# Reading a nanobody interface on a bacterial ABM domain protein

The target was a bacterial ABM domain-containing protein, and the binder was a nanobody (VHH) of 122 residues.

Target sequence: MPQATSLFTDIEAKVVGTSAVVVYSPSGKNRTRYPEGVVQIYASEDEARAHADPDKHMHAALASGPSRSSEGFKLFYLVRWLD

Starting design: QVQLQESGGGLVQAGDSLRLSCTTSGSTSSIVLLGWFRQAPGEEREFGASITYNGLTRYADSVKGRFTISRDNAKNTVYLQMNSLKAEDTAVYYCAALSWSATDPNDVFTYWGQGTQVTVSS

Here is the predicted structure of the unmutated complex.
């Protein structure tokens, strides 16, 4: 399957709408919703962890979304932090 | 409360450049994200670009490589540099600010400017 190796495992997570991400959050890991502008999607959890930088408030996570918001900006829902 | 005022719209020719500005005032310390949306006649308002205080940017695919969002924190101003304009870029451009709610950490508010018209003639 063209998505069968590490992508197959990641694709099953993405089928439920979950992505490995890095979140910019100066207030820390205290919220359940983040706008798409502070979220960067990566191909895998390992890649997200490699791009995290807590000193710059960049934290690796699993998140679902983005979903349309009535406020205009799309939002991600935090599933869990990876760091 | 956050107030937003756009400027810089106008009539230009296809291939031209135009720079929009948006000044912010009021309770700006709670702003998470500043951005630009646009709405063409008969269309839904669509996302164009966004920027965080520390400079993280995101662009809609339709404008990547042609538009650049930037900010000057000292002037409380966000800019949209629009290059290689096309007729399909004709729209009202809205500045937007997303802020965290002071009373519910899971809520957000989006504040909108009045919009500035950009018209690109072919």
């Amino acid at each position: 399957m063209p998505q069968a190796t590490s992508l197959f495992t990641d694709i099953e997570a993405k089928v439920v709408g979950t992505s490995a991400v890095v979140v910019y959050s100066p207030s820390g890991k205290n919220r359940t919703r983040y706008p798409e502008g502070v979220v960067q999607i990566y191909a895998s959890e390992d890649e997200a962890r490699a791009h995290a930088d807590p000193d710059k408030h960049m934290h690796a996570a699993l998140a679902s979304g983005p979903s349309r918001s009535s406020e205009g900006f799309k939002l991600f829902y935090l599933v869990r932090w990876l760091d | 409360q956050v107030q937003l005022q756009e400027s810089g719209g106008g009539l230009v020719q296809a291939g031209d450049s135009l720079r929009l500005s948006c000044t912010t005032s009021g309770s700006t310390s709670s702003i998470v994200l500043l951005g630009w949306f646009r709405q063409a006649p008969g269309e839904e308002r669509e996302f164009g670009a966004s920027i965080t205080y520390n400079g993280l940017t995101r662009y809609a695919d339709s404008v990547k490589g042609r538009f650049t969002i930037s900010r000057d924190n000292a002037k409380n101003t966000v800019y949209l540099q629009m290059n290689s304009l096309k007729a399909e870029d004709t729209a009202v451009y809205y500045c937007a600010a997303l802020s965290w709610s002071a009373t519910d950490p899971n809520d957000v508010f989006t504040y909108w400017g009045q919009g500035t018209q950009v018209t690109v003639s072919s």

All structures and outcomes described here were computed, and none was measured in an experiment. Residues are numbered sequentially along each chain, not by an antibody scheme.

The starting design leaned heavily on CDR3. Its Trp100 lay against target Arg31, Tyr34 and Pro35, while Pro105 and Asn106 hydrogen-bonded to target Arg31 and Thr32, respectively. CDR2 covered target Tyr24 and Met58, and CDR1 reached target Pro35, Gly37 and Val38 through Leu33. Residues from CDR1, CDR3 and the framework gathered around target Phe73.

## 1. Arg58Phe, Leu98Ile and Ser101Arg

In CDR2, Arg58 had rested against target Glu36. In CDR3, Leu98 had touched target Pro35 and Phe73, while Ser101 had no lasting partner.

Predicted affinity increased, and this mutant became the running best. The binder settled differently, with Phe58 across target Gly37 to Gln40 and Met58, and framework Glu44 in a salt bridge with target Arg68. Ile98 kept only target Pro35, and Arg101 stayed free. An aromatic ring plausibly suited that largely nonpolar patch, although the replacements were not tested separately.

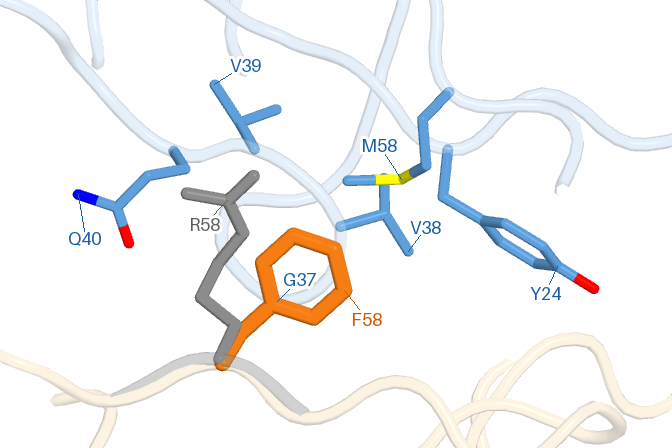
Arg58Phe near target Gly37 to Gln40 and Met58, with the old binder overlaid on the new pose, the old side chain gray, the new one orange and target residues blue. In every panel, a dashed line is a polar contact in that particular model; some don't hold up in repeat predictions, and the text doesn't count them.

## 2. Phe58Ile and Asp107Arg

Phe58 had covered target Gly37 to Gln40 and Met58, and the backbone of CDR3's Asp107 had bonded to target Arg31.

The mutant ranked lower than the running best. Arg107 preserved the backbone bond, but Ile58 reached only target Gly37 and Gln40. A branched side chain probably covered the patch less well than a ring, and a positive charge near target Arg31 may also have hurt.

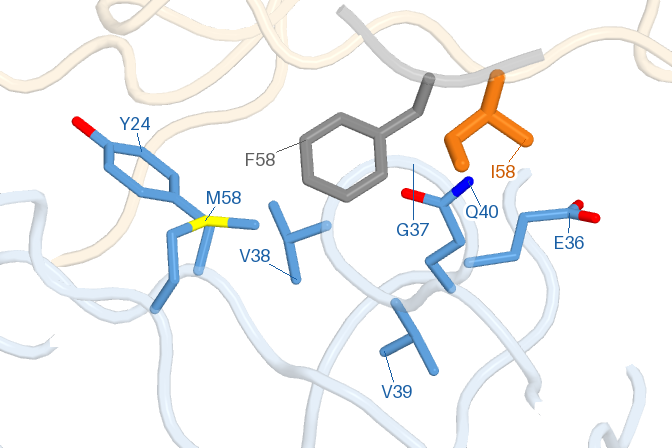
Phe58Ile beside target Gly37, Val38, Val39, Gln40 and Met58.

## 3. Tyr53Leu and Trp100Asp

Tyr53 in CDR2 had only grazed target Tyr24, whereas Trp100 had lain against target Arg31, Tyr34 and Pro35.

Predicted affinity decreased sharply, and the binder could not be placed reliably. Losing tryptophan was the likelier cause, since a small, charged aspartate offers little surface to tyrosine and proline rings.

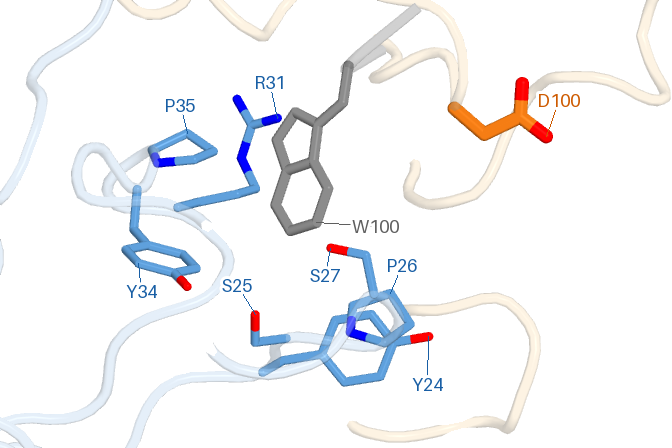
Trp100Asp near target Arg31, Tyr34 and Pro35, with the mutant overlaid on the earlier pose.

## 4. Tyr59Arg and Asn106Val

CDR2's Tyr59 had made no consistent contact. Asn106 had hydrogen-bonded to target Thr32 and to the backbone of target Thr32 and Arg33.

This pair ranked far lower and yielded no trustworthy complex. Valine's side chain cannot form hydrogen bonds, which may have loosened CDR3, though Arg59 could have contributed.

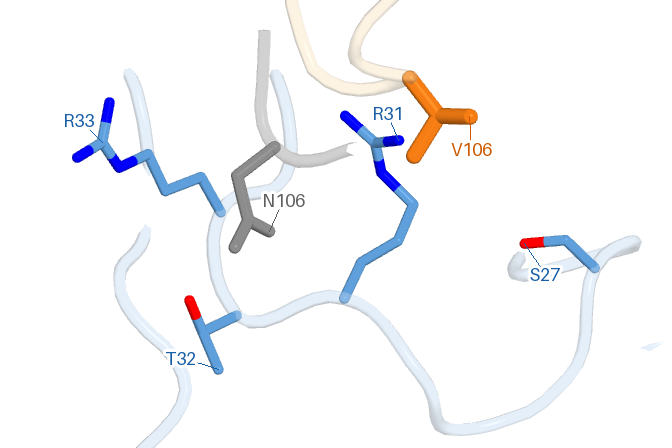
Asn106Val near target Arg31, Thr32 and Arg33, with the mutant superimposed on the earlier pose.

## 5. Phe58Trp and Ile98Leu

Phe58 had spanned the patch around target Val38, and Ile98 had touched target Pro35.

A large decrease in predicted affinity followed. Leu98 regained target Phe73, but Trp58 met only target Gln40, and binder Asn54 lost its bond to the backbone of target Lys56. The larger ring may have sat less comfortably and disturbed CDR2.

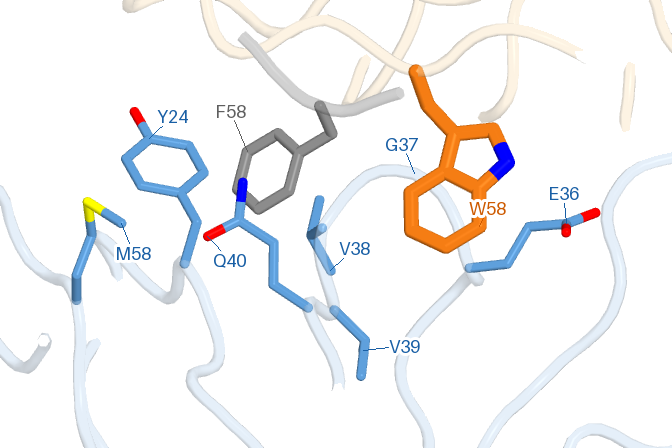
Phe58Trp with target Tyr24, Glu36 to Gln40 and Met58.

## 6. Leu33His, Thr52Asp and Asn54Gln

Leu33 had contacted target Gly37 and Val38. In CDR2, Thr52 and Asn54 had leaned on target Tyr24, with Asn54 also bonding to the backbone of target Lys56.

The mutant ranked far lower, and its placement was uncertain. Added polarity against nonpolar surfaces, or glutamine's extra length, could have been responsible.

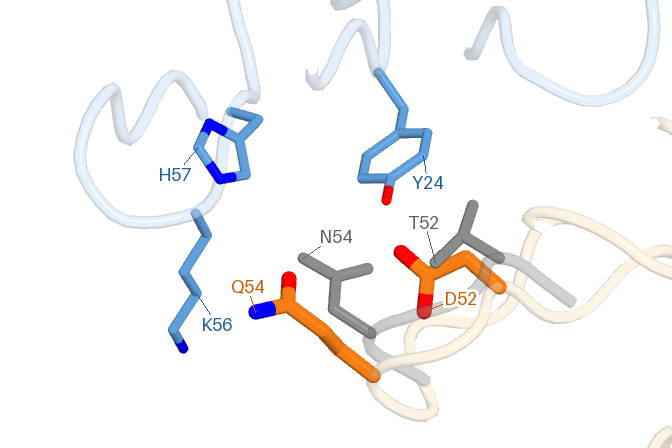
Asn54Gln and Thr52Asp near target Tyr24, Lys56 and His57.

## 7. Asn54Asp, Trp100Leu and Asn106Ser

Asn54 had touched target Tyr24 and Lys56, Trp100 had covered target Arg31, Tyr34 and Pro35, and Asn106 had bonded to target Thr32 and Arg33.

Predicted affinity decreased. Asp54 hydrogen-bonded to target Tyr24, Leu100 retained only target Arg31, and Ser106 kept just a backbone bond to target Arg33. The smaller CDR3 side chains apparently preserved only part of the original grip.

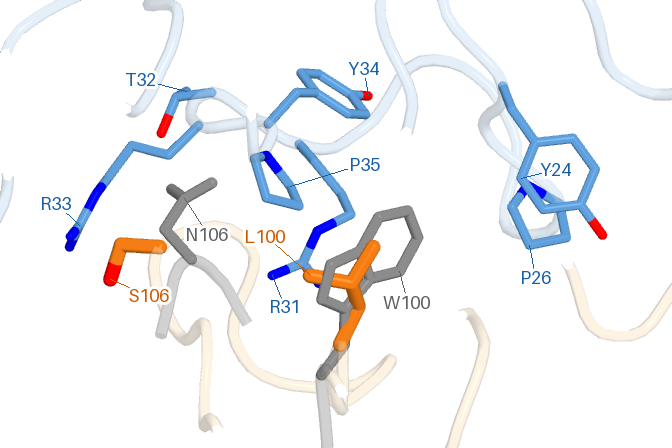
Trp100Leu and Asn106Ser alongside target Arg31 to Pro35.

## 8. Phe58Lys and Val108Leu

Phe58 had lain over target Gly37 to Gln40 and Met58, while CDR3's Val108 had touched target Pro35, Phe73 and Leu75.

These replacements ranked far lower, and the binder moved. Lys58 bonded to the backbone of target Glu36 and Val39 but left target Val38 and Met58. Leu108 kept only target Pro35. The new hydrogen bonds probably could not repay the lost nonpolar contact.

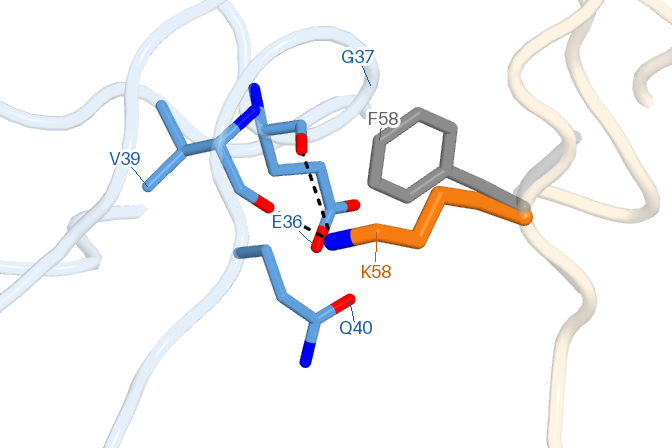
Phe58Lys near target Glu36, Gly37, Val39 and Gln40, with the old binder overlaid on the new pose.

## 9. Arg101Ser and Thr110Ser

Arg101 had lacked a regular partner, and Thr110, also in CDR3, had rested on target Phe73.

The mutant ranked higher and took over as the running best. Ser110 stayed against target Phe73 and hydrogen-bonded to target Glu71, binder Ile98 gained target Phe73, and the restored Ser101 brushed target Arg31. Dropping threonine's methyl may have freed the hydroxyl to bond, while removing a positive charge near target Arg31 may also have helped.

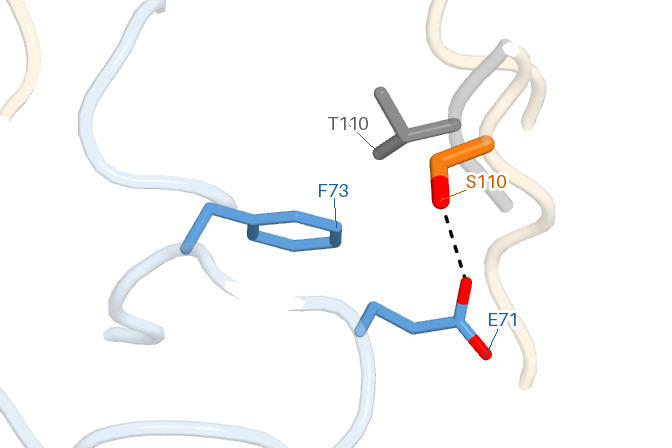
Thr110Ser beside target Glu71 and Phe73.

## 10. Trp100Met and Val108Tyr

Trp100 had touched target Pro26, Arg31, Tyr34 and Pro35, and Val108 had met target Phe73.

Predicted affinity decreased steeply, with no dependable binding arrangement. Flexible methionine probably could not replace tryptophan's broad face, and tyrosine may have crowded position 108.

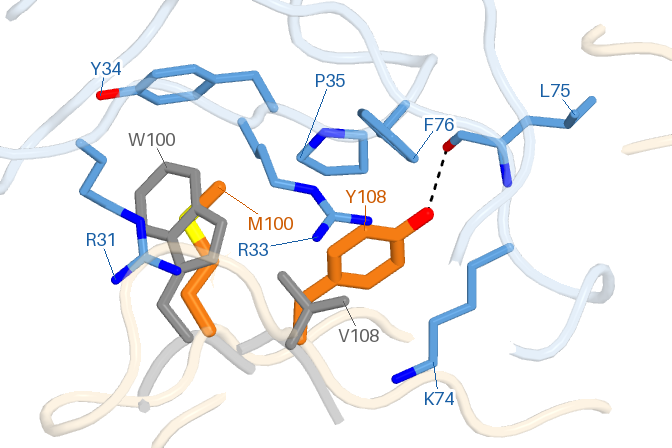
Trp100Met and Val108Tyr near target Arg31, Tyr34, Pro35 and Leu75.

## 11. Phe58Gly and Pro105Gln

Phe58 had covered target Gly37 to Val39 and Met58, while Pro105 had sat against target Arg31.

The result ranked far lower. Gln105 reached target Asn30 and Arg31, but Gly58 made no lasting contact, and binder Phe47 and Ser50 lost their contact and hydrogen bond, respectively, with target Gly37. This suggested that the ring also supported its neighbours.

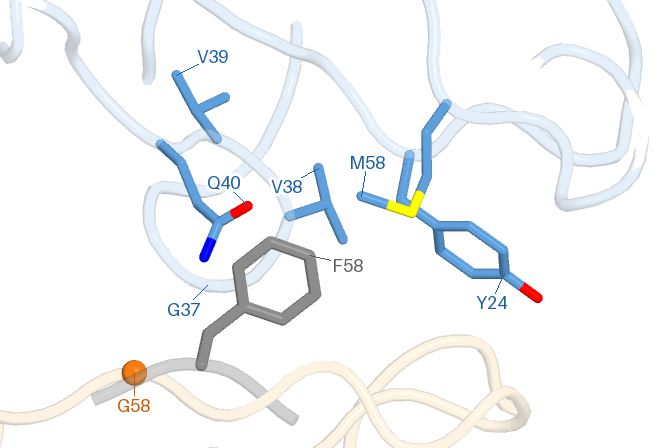
Phe58Gly with target Gly37, Val38, Val39 and Met58.

## 12. Asn106Asp and Ser110Thr

Asn106 had bonded to target Thr32 and touched target Arg33. Ser110 had bonded to target Glu71 and touched target Phe73.

There was a large decrease in predicted affinity. Thr110 lost both partners, and binder Asn54 lost its bond to target Lys56, yet Asp106 bonded extensively to target Thr32 and Arg33. Partly burying a charge may have been costly, but the contacts did not fully explain the size of the drop.

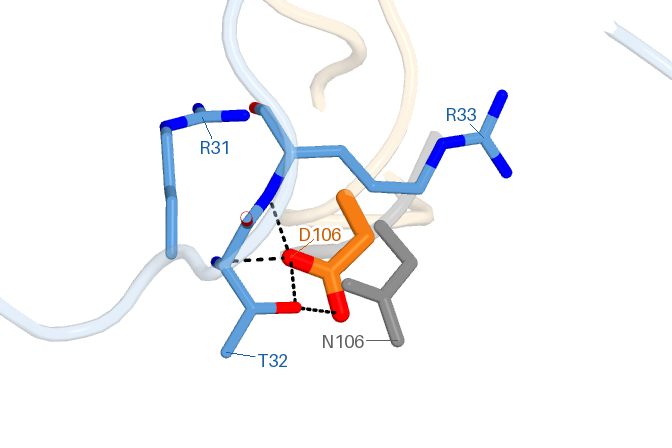
Asn106Asp beside target Arg31, Thr32 and Arg33.

## 13. Ser50Tyr, Ala102Leu and Pro105Lys

CDR2's Ser50 had hydrogen-bonded to the backbone of target Gly37. In CDR3, Ala102 had been free and Pro105 had touched target Arg31.

This combination ranked far lower, and no credible complex emerged. Tyrosine may have been too bulky so close to the target backbone, and lysine may have been repelled by target Arg31.

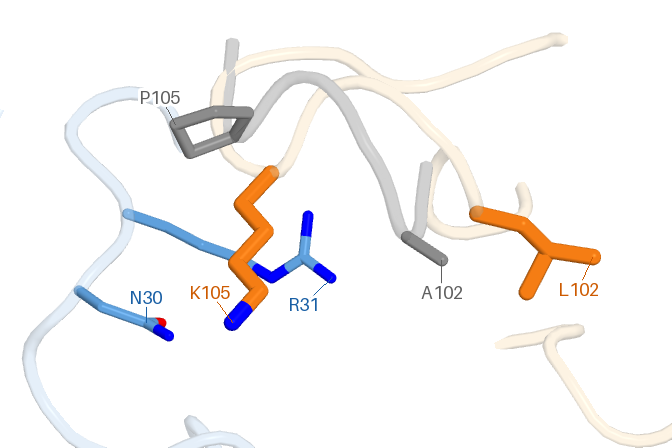
Pro105Lys and Ala102Leu near target Asn30 and Arg31.

## 14. Leu56Ile and Phe58Met

Leu56 in CDR2 had bridged target Tyr24, Lys56 and Met58, next to Phe58 on target Gly37 to Val39 and Met58.

Predicted affinity decreased greatly. Ile56 held only target Met58, and the new methionine missed target Gly37. Both replacements were hydrophobic, so shape probably mattered as well as polarity.

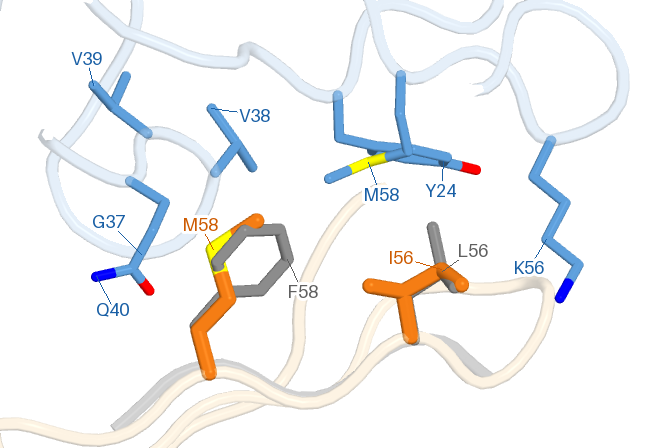
Phe58Met and Leu56Ile near target Tyr24, Gly37, Val38, Lys56 and Met58.

## 15. Ala97Asn and Val108Leu

Ala97 in CDR3 had not engaged the target, and Val108 had touched target Phe73.

Predicted affinity increased, making this mutant the running best. Asn97 remained out of contact, while Leu108 met target Pro35, as did binder Val32 and Leu33. Closer nonpolar packing around that proline was a plausible reason, though Asn97 could have helped indirectly. Leu108 had also appeared in mutant 8, which hinted that Lys58 had caused that loss.

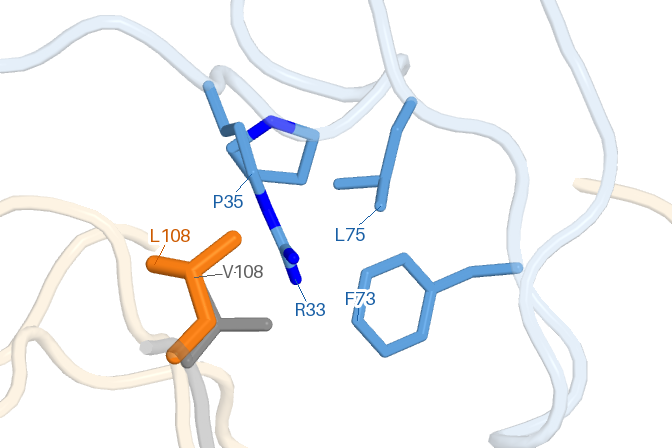
Val108Leu among target Arg33, Pro35, Phe73 and Leu75.

## 16. Leu56Val and Phe58Trp

Leu56 had still reached target Tyr24, Lys56 and Met58, and Phe58 had covered target Gly37 to Val39 and Met58.

The pair ranked far lower. Trp58 this time spread over target Tyr24, Gly37, Val38 and Met58, but Val56 retained only target Met58. Like isoleucine, valine branches next to the backbone and may have lacked leucine's reach. Tryptophan's share of the loss was unclear.

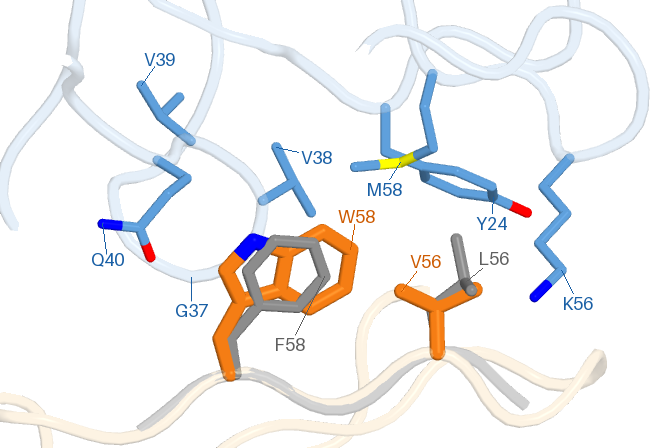
Phe58Trp and Leu56Val near target Tyr24, Gly37, Val38, Lys56 and Met58.

## 17. Trp100Gly and Pro105Gly

Trp100 had touched target Arg31 and Tyr34, and Pro105 had rested on target Arg31 and bonded to it through the backbone.

Predicted affinity decreased sharply. Neither glycine held the target, the binder changed position, and CDR1 lost target Pro35. The replacements removed contact surface and probably made CDR3 more flexible.

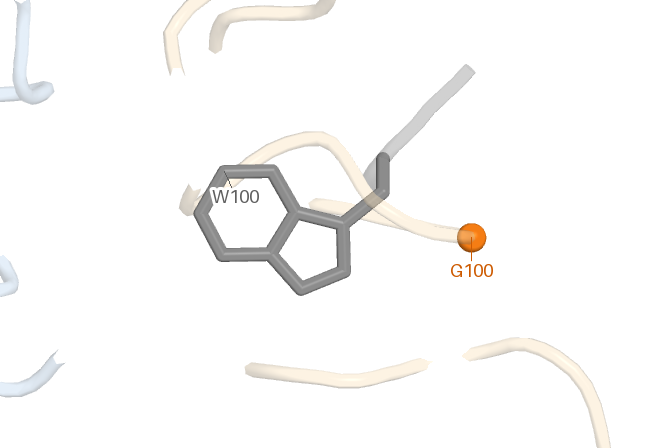
Trp100Gly, with the old binder overlaid on the new pose and no target residue near enough to draw.

## What the predictions favored

Mutant 15 was the best overall, ranking far higher than the start with a confidently modelled interface. It carried Arg58Phe, Ala97Asn, Leu98Ile, Val108Leu and Thr110Ser.

Final design: QVQLQESGGGLVQAGDSLRLSCTTSGSTSSIVLLGWFRQAPGEEREFGASITYNGLTFYADSVKGRFTISRDNAKNTVYLQMNSLKAEDTAVYYCANISWSATDPNDLFSYWGQGTQVTVSS

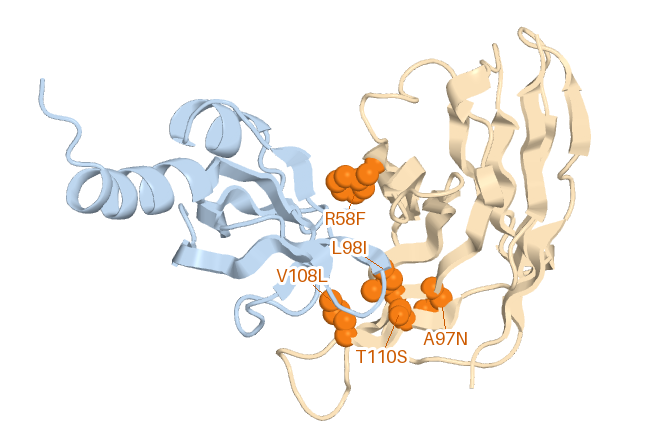
The final complex, with the target pale blue, the binder pale orange and side chains that differ from the start as orange spheres.

Every mutant combined replacements, so preferences at single positions remained inferences. The predictions favored well-shaped nonpolar side chains at the core: Phe58 over target Gly37 to Val39 and Met58, Leu56 against target Tyr24 and Met58, and Trp100 against target Arg31 and Tyr34. Binder Val32, Leu33, Ile98 and Leu108 surrounded target Pro35, and Pro105 lay against target Arg31.

Around that core, they favored compact, neutral hydrogen-bonding residues: Ser50 for target Gly37, Asn54 for target Lys56, Asn106 for target Thr32 and Ser110 for target Glu71. Framework Glu44 supplied a salt bridge to target Arg68.

Changes to avoid, by these predictions, included giving up Phe58 or Trp100, putting isoleucine or valine at position 56, adding bulk at position 50, and trading nonpolar coverage for charged side chains, even when they brought new hydrogen bonds.